Interviewer: The target is an Imm33-like domain-containing protein from Gammaproteobacteria.

Target sequence: MTKEQILLCEKYSTEYYGIDFDQKVGIALQTLESEPLHALRHVDEKGTSGWFIWGGEFKDDSEFFQSLCGVHLHKYCPHILKYLALKPGYRIMIDRKGFEDIWFDNELIS

Starting nanobody, numbered sequentially: EVQLVESGGGLVQAGGSLRLSCAASGSIFSIQKMGWYRQAPGKQRVVVASINPTGRTPYSNSVKGRFTISRDNAKNTVYLQMNSLKPEDTAVYYCWLWLTPLEFYWGQGTQVTVSS

Folding the sequences together gives this model.
């Protein structure tokens, strides 16, 4: 657990729910230069963290997300790392100019 | 289908005010979040403000203290009150909304031009 992740969870008054380094995220690697960056967390299951990450517009396409081990995420999307201790149900919308919006969506966990 | 109808844009002198409105209609069963982007000529689209069902209203640093986002849930309408306008605020302003989980819609945009 990182200090940044702990501080983020305290800011939003929610418990720390980290990911293991060997858990995978779904990530649309080709979109990460587009803003805003989005992420959402479904209920985690064996081998997956529940996280899905993309930039800009979502496409409902079976090839939109690629699987990436969390240990490699710092190479592709370092800006998102501090948010990844938010529990299943959280959604994130951020940019590189200080905009940050974090909210809980019950539809992700029901 | 969801339709977004934006209004309130125009030409205004620096220091002035405008109020943008955006009404959502169609299959809008549960709006999770509404907000505004803007896109200046030759620049990428950036987030201005958002509002969620709990009433939190994040703003970009460039507009904090000058712009206020609000919503009327009964009318499924979001507003952007823009005060103390600067030439840097000149852009096309786009309303957007999220339905759960991944349905995202945005409007055609309305031009705001701030002259000195």
């Amino acid at each position: 657990m990182t200090k940044e992740q702990i501080l983020l969870c305290e800011k939003y008054s929610t418990e720390y729910y980290g990911i293991d380094f060997d858990q995978k995220v779904g990530i649309a690697l080709q979109t990460l230069e587009s803003e805003p960056l989005h992420a959402l967390r479904h209920v985690d299951e064996k081998g997956t963290s529940g996280w899905f990450i993309w930039g800009g517009e979502f496409k409902d396409d079976s090839e939109f997300f690629q699987s990436l081990c969390g240990v490699h995420l710092h190479k592709y999307c370092p800006h998102i790392l501090k948010y990844l201790a938010l529990k299943p149900g959280y959604r994130i919308m951020i940019d590189r100019k200080g905009f940050e919006d974090i909210w809980f969506d019950n539809e992700l966990i029901s | 289908e969801v339709q977004l109808v934006e209004s309130g844009g125009g030409l205004v002198q620096a220091g002035g005010s405008l109020r943008l409105s955006c009404a959502a209609s169609g299959s809008i069963f549960s709006i999770q979040k509404m907000g505004w982007y803007r896109q200046a000529p030759g620049k990428q689209r950036v987030v201005v403000a958002s509002i969620n069902p709990t009433g939190r209203t994040p703003y970009s640093n460039s507009v904090k203290g000058r712009f206020t986002i609000s919503r009327d849930n009964a009318k499924n309408t979001v507003y952007l009150q823009m005060n103390s306008l600067k030439p840097e605020d000149t852009a096309v302003y786009y309303c957007w909304l999220w339905l759960t989980p991944l349905e995202f819609y945005w409007g055609q945009g309305t031009q705001v031009t701030v002259s000195s």

Designer: Every structure and every change in binding here is a prediction, not a measurement.

Interviewer: The binder's L102, in CDR3, rests against the target's W54 and F58. Does the L102I variant hold on more tightly?

Designer: Seemingly not; its predicted grip loosens. No reliable pose emerges, so I can only guess that isoleucine, branching nearer the backbone, fits those aromatic rings less well.

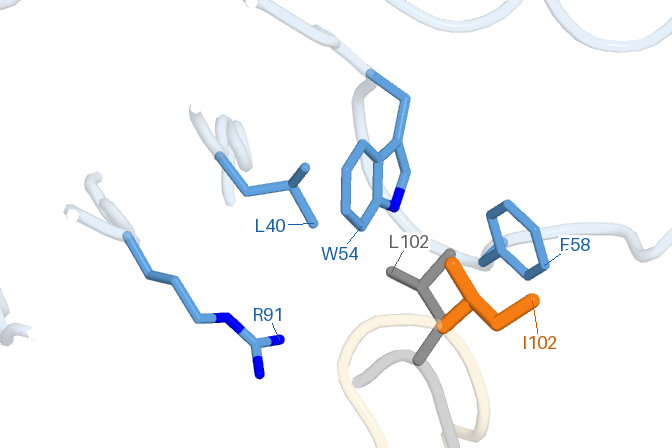
L102I near the target's L40, W54, F58 and R91, with the old side chain gray, the new one orange and target residues blue. In every panel, a dashed line is a polar contact in that particular model; the text follows the consensus of the predictions, so the two can differ.

Interviewer: The binder's P58, in CDR2, lies against the target's F99 and D101. Is P58Y going to bind worse?

Designer: Yes, far worse, by prediction. Its placement is uncertain, but tyrosine may be too bulky for proline's spot.

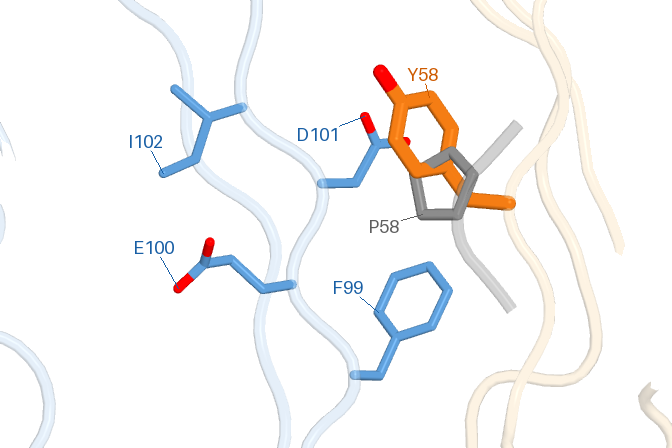
P58Y beside the target's F99, E100, D101 and I102.

Interviewer: S50, also in CDR2, hydrogen-bonds to the target's D101. What's the likely effect of S50H+P58I?

Designer: Likely a loss in binding. Both side chains grow and could crowd that patch, but without a trustworthy pose I can't apportion the blame.

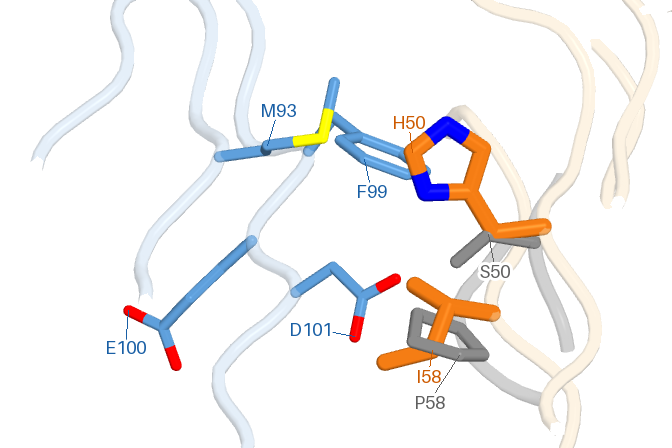
S50H+P58I with the target's M93, F99, E100 and D101.

Interviewer: K33, in CDR1, touches the target's W103 and forms a salt bridge with its D101. Rate K33H as positive, negative or null for affinity.

Designer: Positive, most likely, and it becomes the working design. H33 hydrogen-bonds to D101 and still touches W103. The binder's N52 gains a hydrogen bond to D101, and both N52 and P53 meet W103, though L102 leaves the target's W54. The shorter side chain may let CDR2 settle closer, outweighing the lost salt bridge.

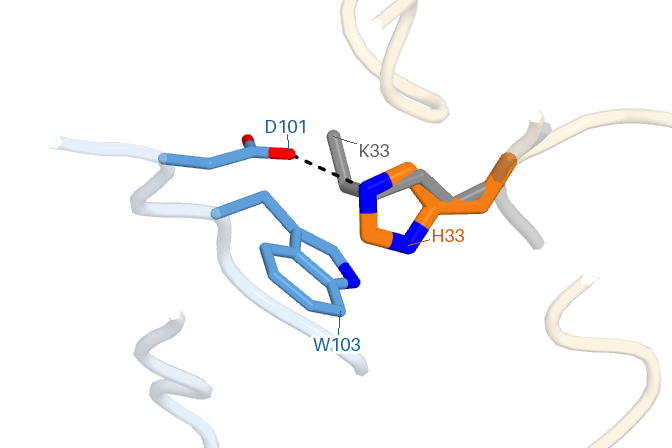
K33H next to the target's D101 and W103.

Interviewer: In CDR3, W98 contacts the target's H38, W54 and R91, and L102 its F58. If the binder carried W98Y+L102F, would binding get stronger?

Designer: Yes, it's predicted to, and both swaps join the working design. Y98 hydrogen-bonds to the target's H38 and packs against H38, M93 and W103. F102 reaches its L40, W54 and F58. A new polar anchor and a better-filled hydrophobic patch could each help; this variant can't separate them.

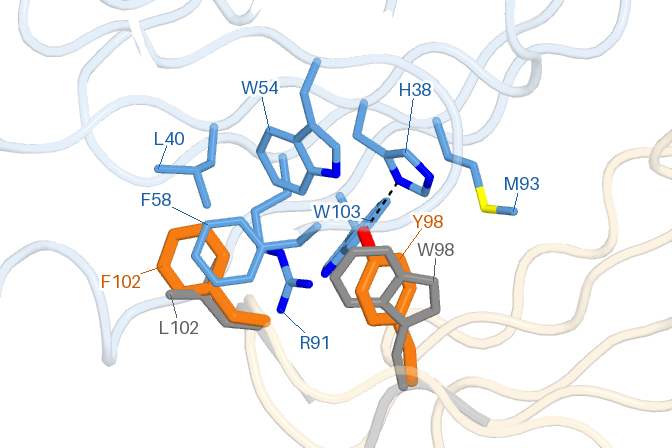
W98Y+L102F among the target's H38, L40, W54, F58, R91, M93 and W103.

Interviewer: The binder's P58 now touches the target's F99, E100 and D101. Does P58R hold on more tightly?

Designer: Seemingly not; its modelled grip loosens greatly. Arginine keeps F99 and D101 but forms no salt bridge there. The binder's R56 does gain one with D101, and framework V46 and V47 find new contacts. However, N52 loses its bond to D101, while P53 and R56 leave the target's W103 and Y12. Proline may be holding CDR2 in register.

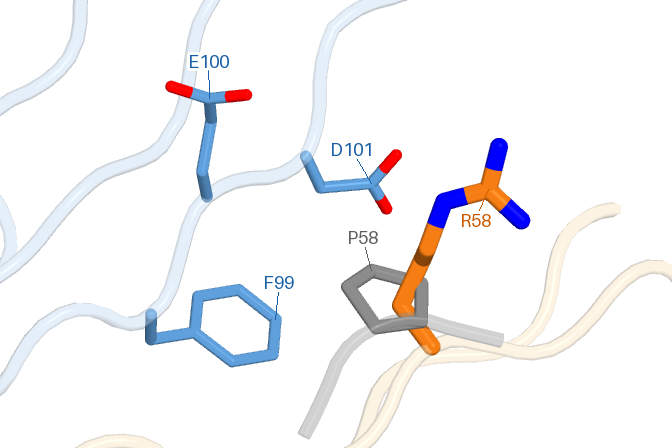
P58R facing the target's F99, E100 and D101.

Interviewer: Take P58Y+Y98F, replacing that proline and the tyrosine bonded to the target's H38. Is it going to bind worse?

Designer: Yes, much worse in the prediction, with no dependable pose. P58Y alone was already very costly, so this says little about Y98F.

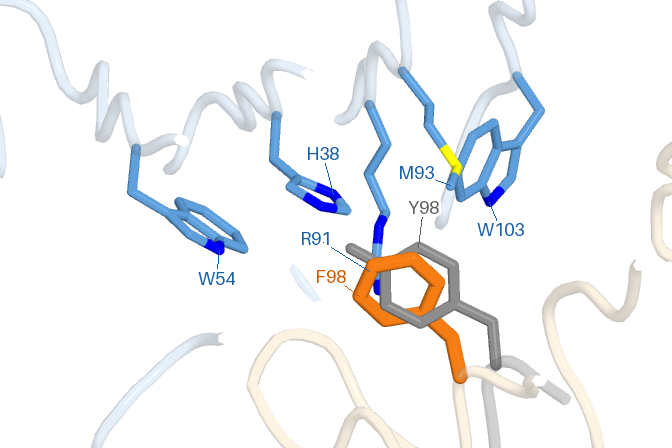
Y98F with the target's H38, W54, R91, M93 and W103.

Interviewer: The binder's T54, in CDR2, touches the target's W103, and its P101, in CDR3, sits against the target's R91 and L108. What's the likely effect of T54I+P101A?

Designer: Likely no real change, so the working design stands. I54 makes no lasting contact, while A101 hydrogen-bonds to the target's R91 through its backbone. The swaps could both be neutral, or could cancel.

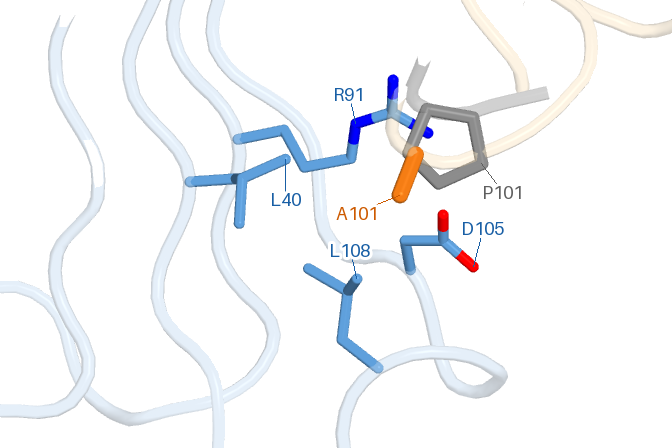
P101A near the target's L40, R91, D105 and L108.

Interviewer: Rate P58G, which removes the ring lying on the target's F99, E100 and D101.

Designer: Strongly negative, most likely. Glycine only grazes F99. The binder's N52 loses its bond to the target's D101, P53 leaves W103, and the binder's P101 stops packing against R91. So bulk isn't the whole problem: proline's own packing and stiffness probably matter.

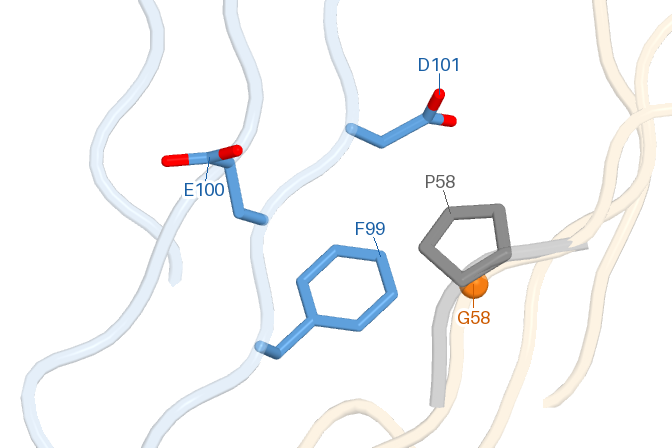
P58G beside the target's F99, E100 and D101.

Interviewer: R56, in CDR2, leans on the target's Y12. If the binder carried R56P, would binding get stronger?

Designer: No, it's expected to weaken instead. P56 has no stable partner, and the binder's P53 slips off the target's W103. Proline lacks arginine's reach and may bend the loop unfavorably here.

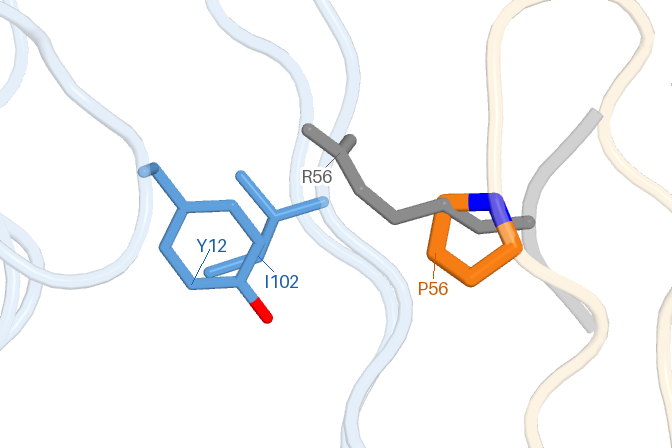
R56P near the target's Y12 and I102.

Interviewer: P58E+F102L replaces the proline on the target's F99, E100 and D101, and the ring against its L40, W54 and F58. Does it hold on more tightly?

Designer: Seemingly not; the computed grip is far looser, and the pose is unresolved. Glutamate could be repelled by the two target acids, and leucine offers less surface, but neither effect is isolated.

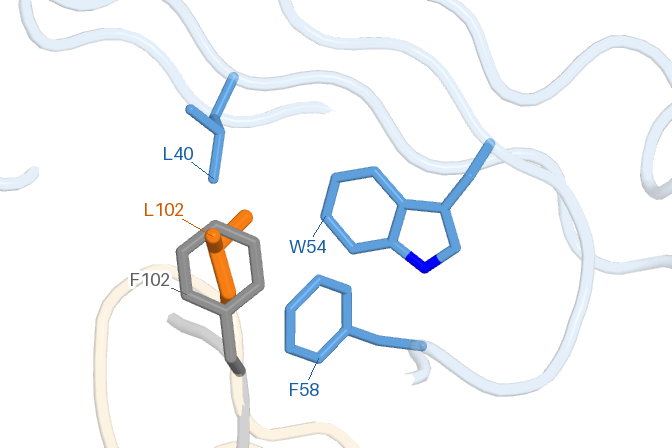
F102L against the target's L40, W54 and F58.

Interviewer: Q32, in CDR1, has no consistent contact, while N52 hydrogen-bonds to the target's D101. Is Q32R+N52S going to bind worse?

Designer: Yes, it's predicted to be far worse. R32 gains a salt bridge with the target's E107, and the binder's R56 gains one with D101. But S52 holds nothing steadily, and the binder's P53, R56 and P58 lose the target's W103, Y12 and E100, respectively. Serine may be too short to anchor CDR2, though either swap could be responsible.

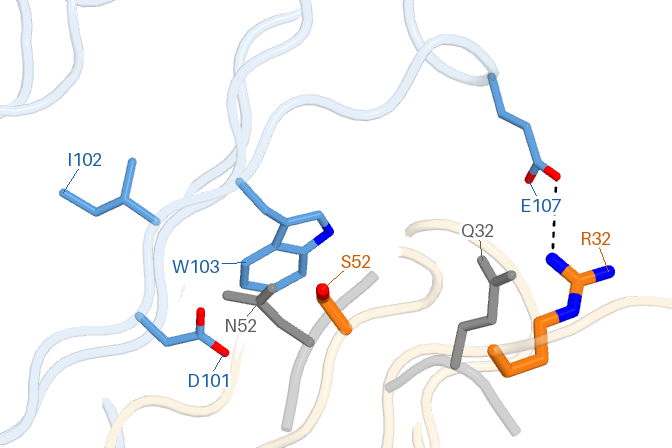
Q32R+N52S with the target's D101, I102, W103 and E107.

Interviewer: N52A+P58S changes two CDR2 residues that both meet the target's D101. What's the likely effect?

Designer: Likely a large loss in binding. A52 disengages, while S58 keeps the target's F99 and D101 but not E100. Despite new contacts from CDR1 and R56, the binder's P53 and R56 leave the target's W103 and Y12, and framework N61 loses its bond to the target's K97 backbone. CDR2 appears to shift again, through either swap or both.

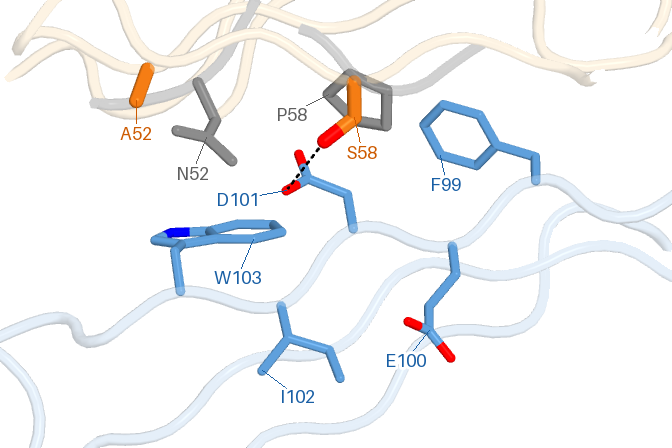
N52A+P58S near the target's F99, E100, D101, I102 and W103.

Interviewer: Rate P101A alone, removing the binder's proline from against the target's R91 and L108.

Designer: Positive, most likely, and it enters the working design. Alanine trades that packing for a backbone hydrogen bond to R91, perhaps because a freer CDR3 aligns better with the arginine. That suggests T54I offset this benefit when they were paired.

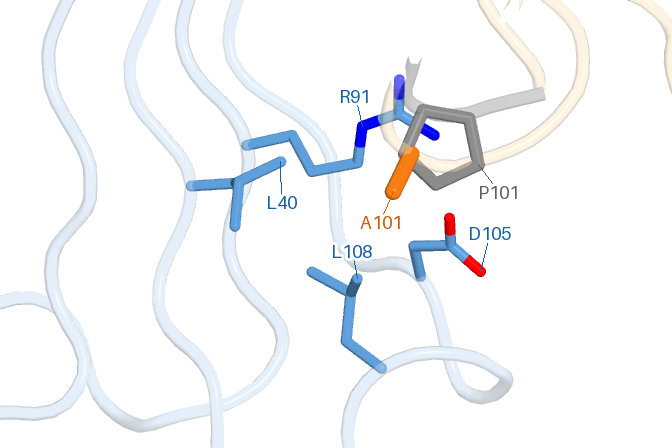
P101A beside the target's L40, R91, D105 and L108.

Interviewer: With that alanine in place, the binder's P58 still touches the target's F99, E100 and D101. If it carried P58R now, would binding get stronger?

Designer: No, it's predicted to weaken sharply again. R58 keeps F99 and D101, but the binder's N52, P53 and R56 lose the same contacts as before. The CDR3 swap apparently doesn't relax what CDR2 needs.

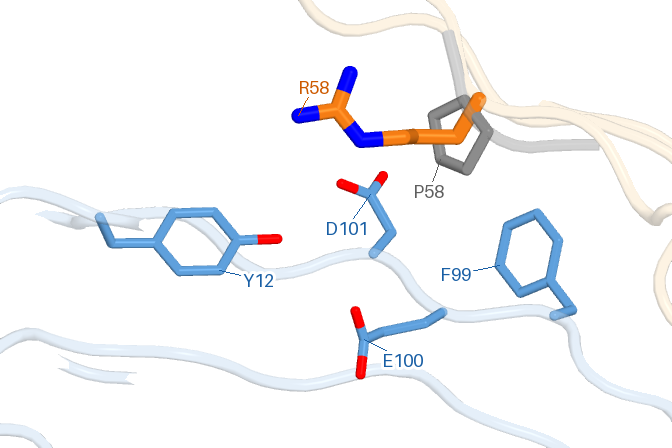
P58R with the target's Y12, F99, E100 and D101.

Interviewer: The binder's Y98 hydrogen-bonds to the target's H38 and packs against H38, R91, M93 and W103. Does Y98F alone hold on more tightly?

Designer: Seemingly not; its predicted grip weakens. F98 keeps only the packing with H38 and R91, and the binder's F104 also leaves M93. The missing hydroxyl probably both supplied the hydrogen bond and positioned the ring.

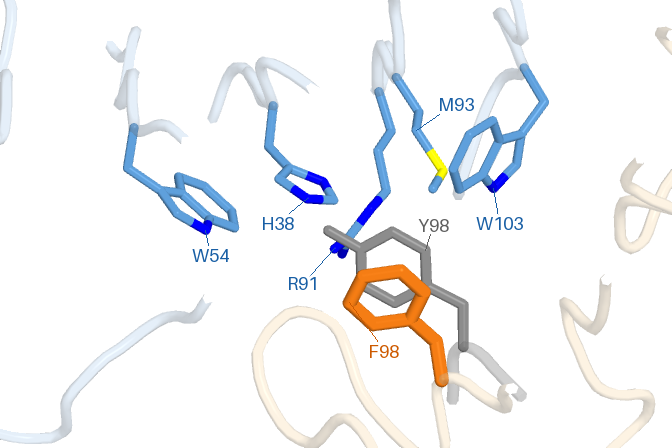
Y98F among the target's H38, W54, R91, M93 and W103.

Interviewer: Which design is best overall?

Designer: The one carrying K33H+W98Y+P101A+L102F. It's predicted to bind far better than the start, with a confidently modelled interface.

Final sequence: EVQLVESGGGLVQAGGSLRLSCAASGSIFSIQHMGWYRQAPGKQRVVVASINPTGRTPYSNSVKGRFTISRDNAKNTVYLQMNSLKPEDTAVYYCWLYLTAFEFYWGQGTQVTVSS

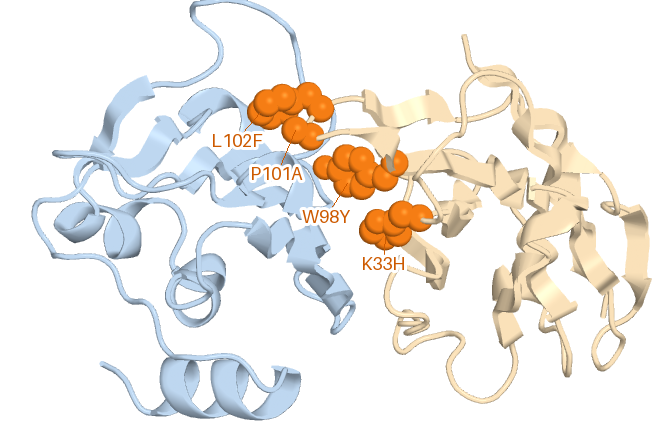
The final complex, with the target pale blue, the binder pale orange and side chains that differ from the start as orange spheres.

Interviewer: What does this target want from a binder?

Designer: The predictions favor hydrogen bonds to the target's D101 from the binder's H33, S50 and N52, with H33, N52 and P53 against its W103. They favor keeping proline at binder position 58, on the target's F99, and arginine at 56, reaching its Y12.

In CDR3, they favor tyrosine at 98, bonded to the target's H38, and alanine at 101, where the binder's backbone from 99 to 101 engages the target's R91. Phenylalanine at 102 covers the target's L40, W54, F58 and F65, though its benefit was never isolated. Framework Y37 and V47 add nonpolar packing around the target's P36.

Above all, they argue against replacing the binder's P58: every variant that did so lost predicted affinity. They also disfavor proline at 56, isoleucine at 102, removing the hydroxyl at 98 and, less certainly, shortening N52. New salt bridges never made up for a disturbed CDR2 in these models.